# Antibody Fv variants against a bacterial AXH domain-containing protein

The target was a bacterial AXH domain-containing protein: MVYYCNARGDSPVEEFLDTLDRKAFIKVAAFIQYLAEQGPNLHRPYSDHVRGFLRELRIGSGGNSVRVLYCFMTGSKIVLLHGFLKKDQALRASDIELAENRMRDWKSRIGVESK

The starting Fv, numbered sequentially along each chain, was: VH: QVQLVQSGAEVKKPGSSVKVSCKASGGTFNNVLIGWVRQAPGQGLEWVGSVIPVYGEANYARKFQGRVTITADKSSNIAYMELTSLRFEDTAVYYCARGEVPDYLLLLLKPFFEFPVWGQGTTVTVSS VL: QSALTQPPSASGSPGQSVTISCTGTYNDVNRLDGVSWYQQHAGKVPKLMIFEDSKRPSGVPDRFSGSKSGNTASLTVSGLQAEDEADYYCSSDTRKPKSLVFGGGTKLTVL

The two are predicted to dock like this:
Amino acid sequence: MVYYCNARGDSPVEEFLDTLDRKAFIKVAAFIQYLAEQGPNLHRPYSDHVRGFLRELRIGSGGNSVRVLYCFMTGSKIVLLHGFLKKDQALRASDIELAENRMRDWKSRIGVESK
Amino acid sequence: QVQLVQSGAEVKKPGSSVKVSCKASGGTFNNVLIGWVRQAPGQGLEWVGSVIPVYGEANYARKFQGRVTITADKSSNIAYMELTSLRFEDTAVYYCARGEVPDYLLLLLKPFFEFPVWGQGTTVTVSS
Amino acid sequence: QSALTQPPSASGSPGQSVTISCTGTYNDVNRLDGVSWYQQHAGKVPKLMIFEDSKRPSGVPDRFSGSKSGNTASLTVSGLQAEDEADYYCSSDTRKPKSLVFGGGTKLTVL
């Protein structure tokens, strides 16, 4: 499991996680661990397909709906692309597009492929 | 039961360096955080820095940035703290301390600053 | 100065309860993260009494309790005993930077 980082070394998912209160942070971290253990076998209601190679990790905490968009890469890597609080019933196009842009950027700079 | 045994007391001159060792027995450096905490005579506890031995990830208190290096050798179960450009105010007891890091925090490279296990301390005296 | 403020001393008689406070003192610390409490008898190494605000390690009596509200954490020692006489330090985790901050310490005297 790895964080997406831009060329400057900033990690937007890590920054997002650091904004959570401690209880929510621990719960989100535990779900990320579960994803790492289950890998591709993680299914609804914990995870869902979004489009293409993009997947969604779903975490409820204290009435909040936390989402972490991620993908699988070669070498058994799980890349965490974008974390946010879901405010609507459907994912926003802007969040999906941001995660897709980060996935393309990671593949280009690191030299890995989506699975 | 894990125990931490530190190297012996040191007397140093100003401007020199000291390297204190901390050996774990009865456990491994898997999934742990090793912290270094000092206590000047009659003063409180002060965090110097820490390392996650599995990854070699070290963090330092701002006060010591540039003068301290904290390392760990996972194969030997020894951690080290080196402090350079010693000053009179660096006179203190230096403790190493150990806590276990939950896997979910370790995966995210997050420290967990809970120290149930402490070394006996190493007295460093800086005098001319 | 420490970013965490503790009273320099506290006292109580045997059987009473004493509460030691720990308050964030810098504007950039809006909320204490994981709070621990350490007991240190004179000439001894620190001992972990409370972690994660209110959890007790195995072997720590339940008369030691921790709580946190807003920017203040508290250690309460009930049923005060002579062996509770020691220095007590709070600590708080930070996430940015990844660091640990100790309070200045409180000398607890049992009268």

All complex structures were predicted, and every effect on binding was computed from those models rather than measured.

## CDR-H2 and CDR-L3

The heavy Gly56→Asp mutant scored about level with the starting design. Neither residue made steady contact with the target from this CDR-H2 position. Elsewhere, a salt bridge between light Asp93 and target Arg22 disappeared, with no evident net cost. The starting sequence remained the working design.

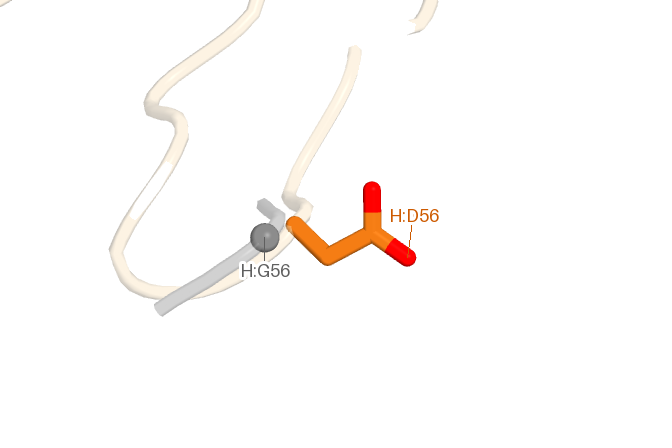
Heavy Gly56→Asp, with the old side chain in gray and the new in orange; target residues, blue in these close-ups, are too distant to appear. The close-ups each come from a single predicted structure, whose polar contacts are dashed; the text goes by what most predictions agree on, which may be fewer bonds.

Light Asp93→Glu, in CDR-L3, strengthened the modelled interaction and was carried forward. Both acids formed a salt bridge with target Arg22. Glutamate is longer by one methylene, which may have let its carboxylate meet the arginine with less strain.

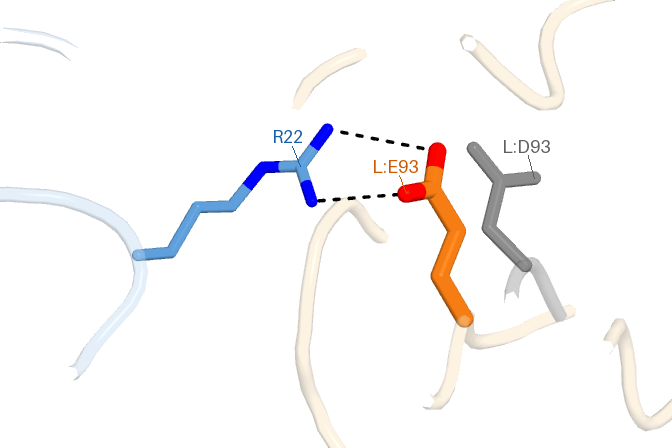
Light Asp93→Glu, shown with target Arg22.

Light Arg95→Val scored far below the working design. This CDR-L3 arginine had hydrogen-bonded to the backbone of target Leu20 and Asp21, in the loop between two helices. Valine has neither the reach nor the side-chain donors to do so, which probably explains why the mutant could not be placed reliably on the target.

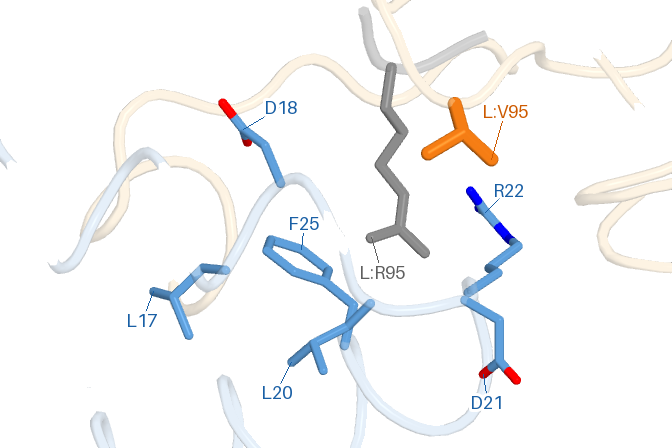
Light Arg95→Val, with target Leu17, Asp18, Leu20, Asp21, Arg22 and Phe25.

## CDR-H3 and the light-chain residues around target Arg22

Together, heavy Leu107→Glu and light Asp33→Thr were computed to be unfavorable. Heavy Leu107, in CDR-H3, had rested against target Met1 and Gln33, while light Asp33, in CDR-L1, had lain against target Arg22 and formed a salt bridge with it. The mutant put a charge into a packing site and removed one from an ion pair. Its binding mode was uncertain, and either change could have been responsible.

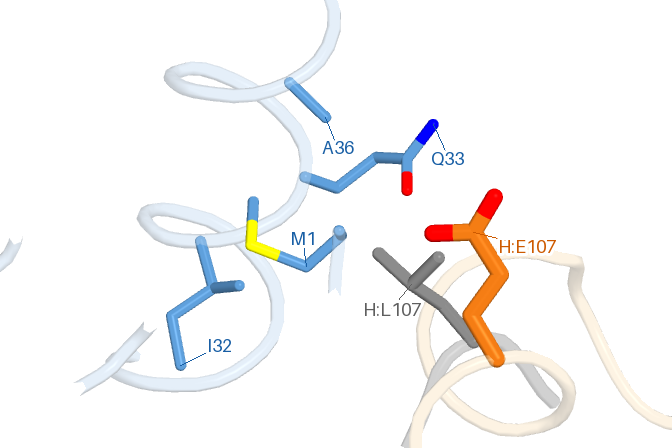
Heavy Leu107→Glu, with target Met1, Ile32, Gln33 and Ala36.

With light Glu93→Gln, the modelled interaction became much weaker, and no dependable arrangement of the complex emerged. Glutamine is close to glutamate in size but cannot make the salt bridge to target Arg22, suggesting that the negative charge was essential to this residue's contribution.

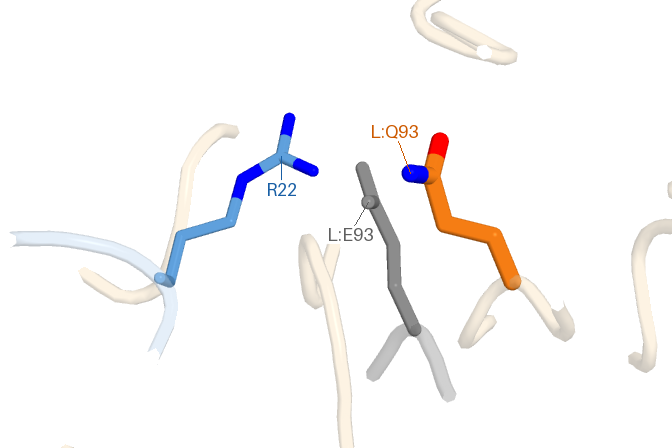
Light Glu93→Gln, beside target Arg22.

A mutant combining heavy Asn30→Ser with light Glu93→Asp scored below the working design. Heavy position 30, in CDR-H1, had no stable target contact with either residue, and the restored aspartate still paired with target Arg22. The result agreed with the earlier preference for the longer acid, although a contribution from the serine could not be excluded.

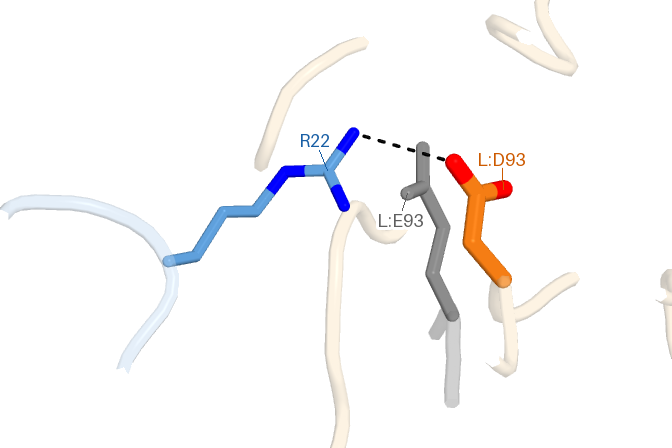
Light Glu93→Asp, beside target Arg22.

Light Asp33→Leu weakened the modelled interaction. Where aspartate had provided both close contact and a salt bridge, leucine only grazed target Arg22. The bridge from light Glu93 was lost as well, so the acids around this arginine may have depended on one another to hold it in position.

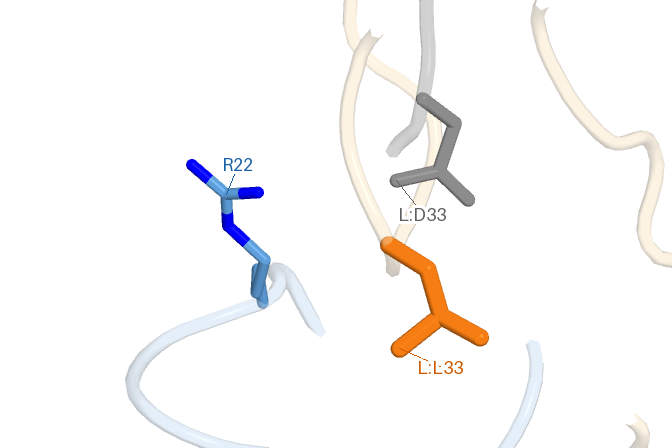
Light Asp33→Leu and target Arg22, with the earlier binder superimposed on the mutant's pose.

Heavy Leu105→Ser with light Glu93→Leu was computed to be strongly unfavorable, and the model did not settle on a trustworthy complex. The small, polar serine replaced a CDR-H3 leucine that had packed against target Phe25, and the light-chain change removed an acid paired with target Arg22. Because losing that charge alone had already been very costly, the result said little about serine itself.

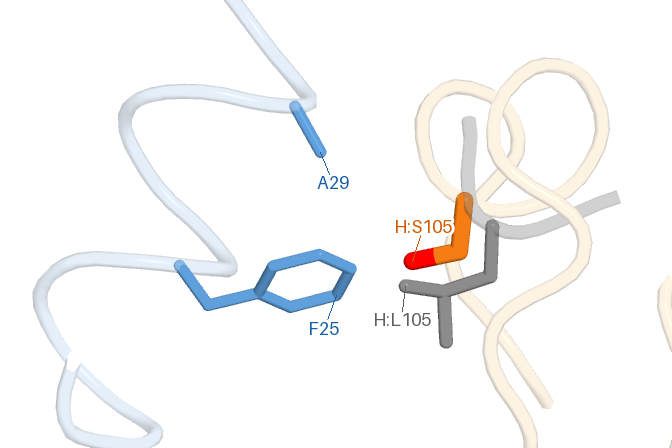
Heavy Leu105→Ser, with target Phe25 and Ala29.

The pairing of heavy Leu105→Tyr and light Asp33→Trp scored far below the working design. Large aromatic rings replaced the leucine against target Phe25 and the aspartate bridging to target Arg22. Crowding at either site, or the missing charge, could account for the lack of a credible docked structure; the effects were not separated.

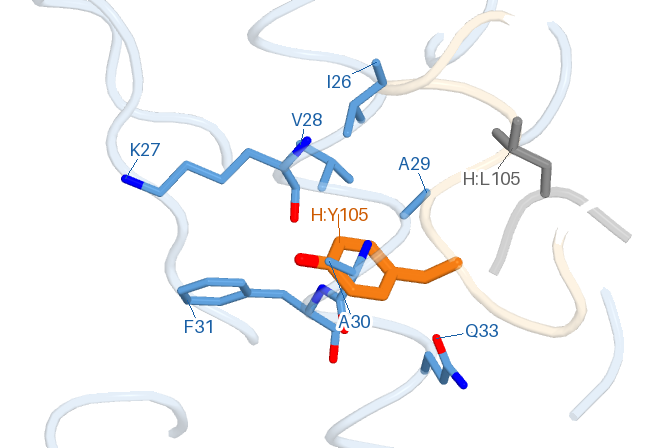
Heavy Leu105→Tyr superimposed on the earlier design's pose, with nearby target residues including Ile26, Ala29, Ala30 and Gln33.

The modelled interaction was much weaker when heavy Leu108→Tyr and heavy Phe112→Leu were introduced together. In CDR-H3, Leu108 had nestled among target Tyr3, Phe25, Ala29 and Ile32, with its backbone hydrogen-bonded to target Tyr3, whereas heavy Phe112 had only brushed target Arg22. The mutant's placement was unreliable. A tyrosine too bulky for the leucine's hydrophobic site seemed the likelier cause, but neither change was tested alone.

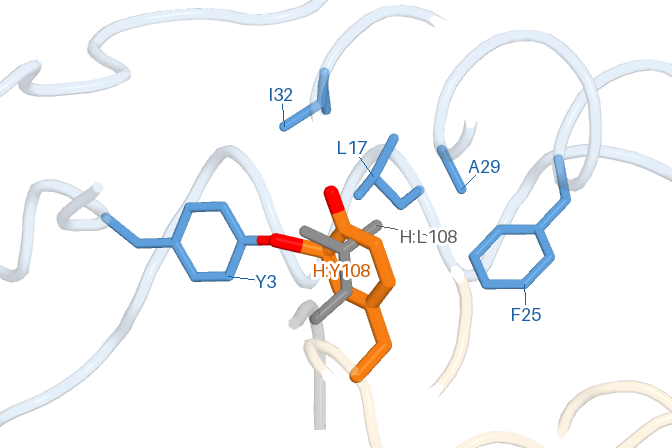
Heavy Leu108→Tyr, with target Tyr3, Leu17, Phe25, Ala29 and Ile32.

Heavy Leu107→Val was computed to be highly unfavorable and left the binding mode unresolved. Valine preserved hydrophobicity but is shorter and branches next to the backbone. It may have fallen short of target Met1 and Gln33, which leucine had reached, or distorted the CDR-H3 loop.

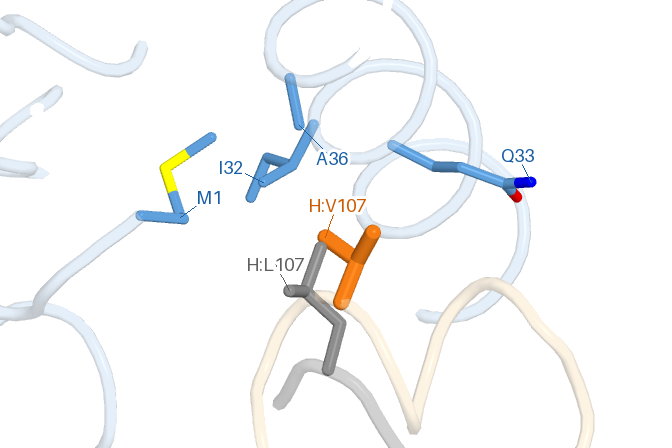
Heavy Leu107→Val, with target Met1, Ile32, Gln33 and Ala36.

The light Asp33→Pro mutant scored below the working design. A hydrogen bond from the proline's backbone to target Arg22 replaced the salt bridge. Light Leu32 gained packing with target Arg22 and Phe25, and light Glu52 with target Arg22, but these gains apparently did not offset the losses. Light Glu93 lost its bridge, light Arg95 its hydrogen bond to the backbone of target Leu20, and heavy Tyr104 its contact with target Ile26.

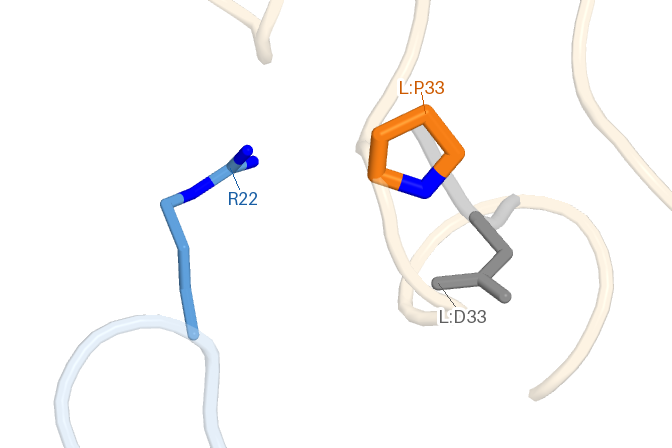
Light Asp33→Pro and target Arg22, with the earlier binder overlaid on the mutant's pose.

## Loop positions bordering the interface

Heavy Leu109→Asn scored far above the working design and replaced it. Neither residue at this CDR-H3 position touched the target consistently. Elsewhere, light Asp33 gained a hydrogen bond to the backbone of target Arg22, and light Glu52 came to pack against that arginine. The effect was presumably indirect: a polar residue in this leucine-rich loop may have favored a conformation that seated the Fv better.

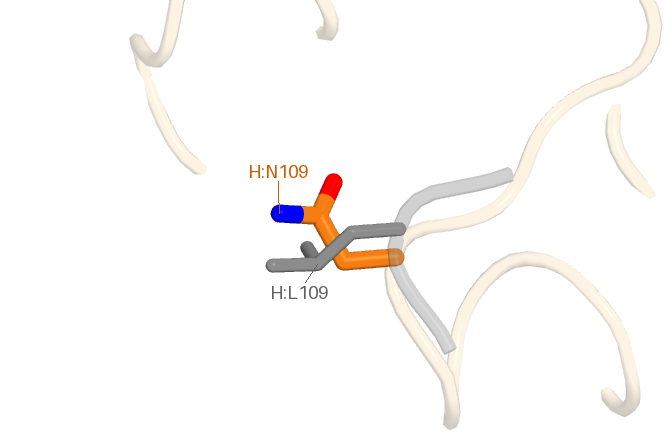
Heavy Leu109→Asn, with no target residue near enough to be drawn.

Heavy Glu57→Thr made the modelled interaction weaker. This CDR-H2 position had no persistent target contact before or after the change, yet heavy Phe112 lost the packing it had by then established with target Arg22, Phe25 and Ile26. The contacts did not reveal how the two sites were linked.

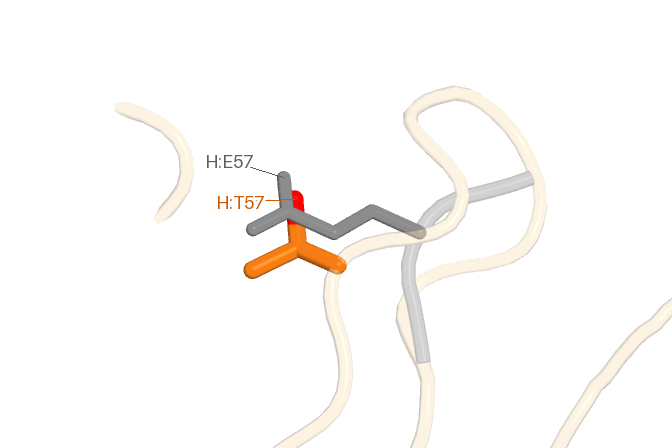
Heavy Glu57→Thr, with no target residue within drawing range.

The combination of heavy Glu114→Asp and light Thr94→Val was computed to be favorable, and both changes entered the working design. The shorter CDR-H3 acid gave up a salt bridge to target Arg22, while light position 94, in CDR-L3, stayed out of steady contact. Heavy Leu108 extended its packing to target Leu17, and light Asp33 exchanged its hydrogen bond to the backbone of target Arg22 for a salt bridge. Withdrawing one acid may have let the arginine pair better with the others, but neither change could be credited individually.

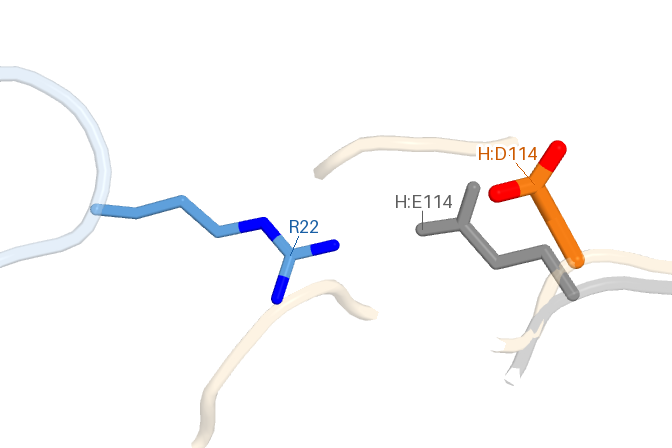
Heavy Glu114→Asp, shown with target Arg22.

Heavy Gly56→Asp with heavy Glu57→Thr left the modelled interaction essentially unchanged and was not retained. Neither position engaged the target in either design. The new aspartate might have made up for the neighboring charge that was removed, although the working design had also changed since the threonine was tried alone.

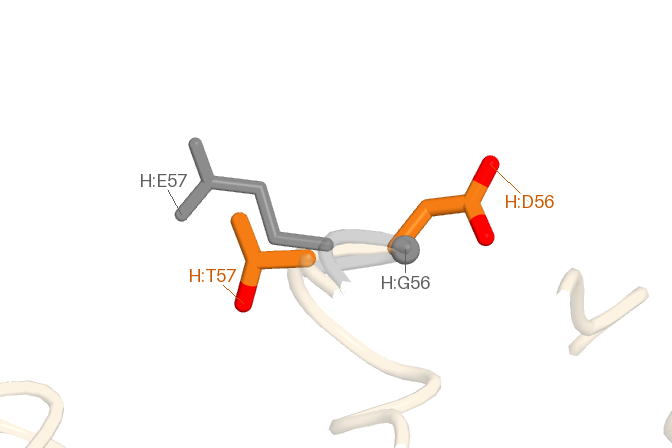
Heavy Gly56→Asp and heavy Glu57→Thr, with no target residue close enough to show.

Heavy Gly56→Asp with heavy Ala58→Thr scored below the working design. Both CDR-H2 positions again lacked steady target contacts, leaving the decline unexplained. The aspartate's earlier neutrality cast some suspicion on the threonine, which was never tested separately.

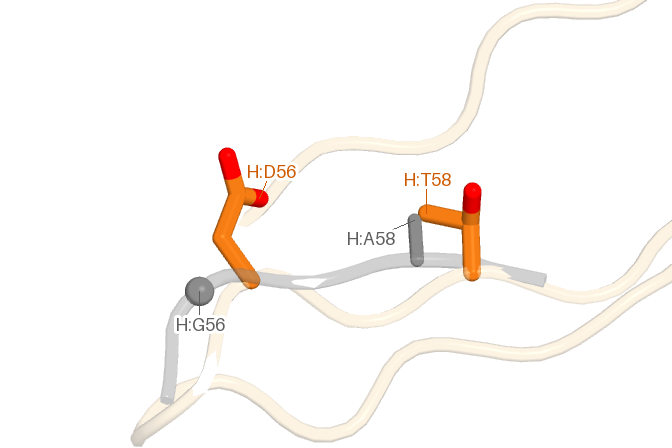
Heavy Gly56→Asp and heavy Ala58→Thr, with no target residue near enough to appear.

## The resulting interface

The best design carried heavy Leu109→Asn, heavy Glu114→Asp, light Asp93→Glu and light Thr94→Val. It scored far above the starting design, and its interface was predicted with confidence.

Its sequence was: VH: QVQLVQSGAEVKKPGSSVKVSCKASGGTFNNVLIGWVRQAPGQGLEWVGSVIPVYGEANYARKFQGRVTITADKSSNIAYMELTSLRFEDTAVYYCARGEVPDYLLLLNKPFFDFPVWGQGTTVTVSS VL: QSALTQPPSASGSPGQSVTISCTGTYNDVNRLDGVSWYQQHAGKVPKLMIFEDSKRPSGVPDRFSGSKSGNTASLTVSGLQAEDEADYYCSSEVRKPKSLVFGGGTKLTVL

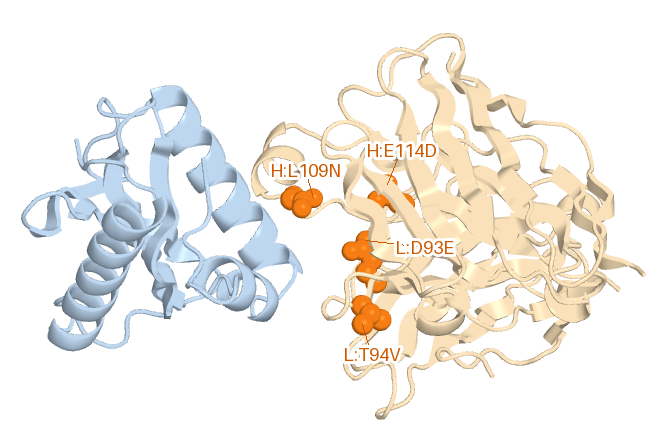
The whole final complex, with the target in pale blue, the binder in pale orange and side chains that differ from the start as orange spheres.

The predictions favored a cluster of acids around target Arg22, supplied by light Asp33, Glu52 and Glu93. At light position 93, glutamate was preferred to aspartate and strongly preferred to glutamine, and every uncharged replacement at light position 33 appeared in a lower-scoring mutant. Nearby, the models favored the long hydrogen-bond donor light Arg95, which reached the backbone of target Asp18 and Leu20 in the final complex. Heavy Lys110, never varied, complemented the acidic target residues Glu14 and Asp18.

The target's largely nonpolar surface was matched by hydrophobic CDR-H3 side chains. Heavy Leu108 lay against target Tyr3, Leu17, Phe25, Ala29 and Ile32, heavy Leu107 against target Met1, Ile32 and Gln33, and heavy Leu105 against target Phe25. Heavy Tyr104 covered target Ala29 and Gln33, and heavy Phe112 covered target Arg22, Phe25 and Ile26. The predictions favored keeping these three leucines, although only position 107 was varied alone, and preferred asparagine to leucine at the noncontacting heavy position 109. They argued against neutralizing the light-chain acids at positions 33 and 93, replacing light Arg95 with a short nonpolar residue, or shortening heavy Leu107. Less certainly, they also disfavored polar or bulky aromatic residues in place of the packing leucines.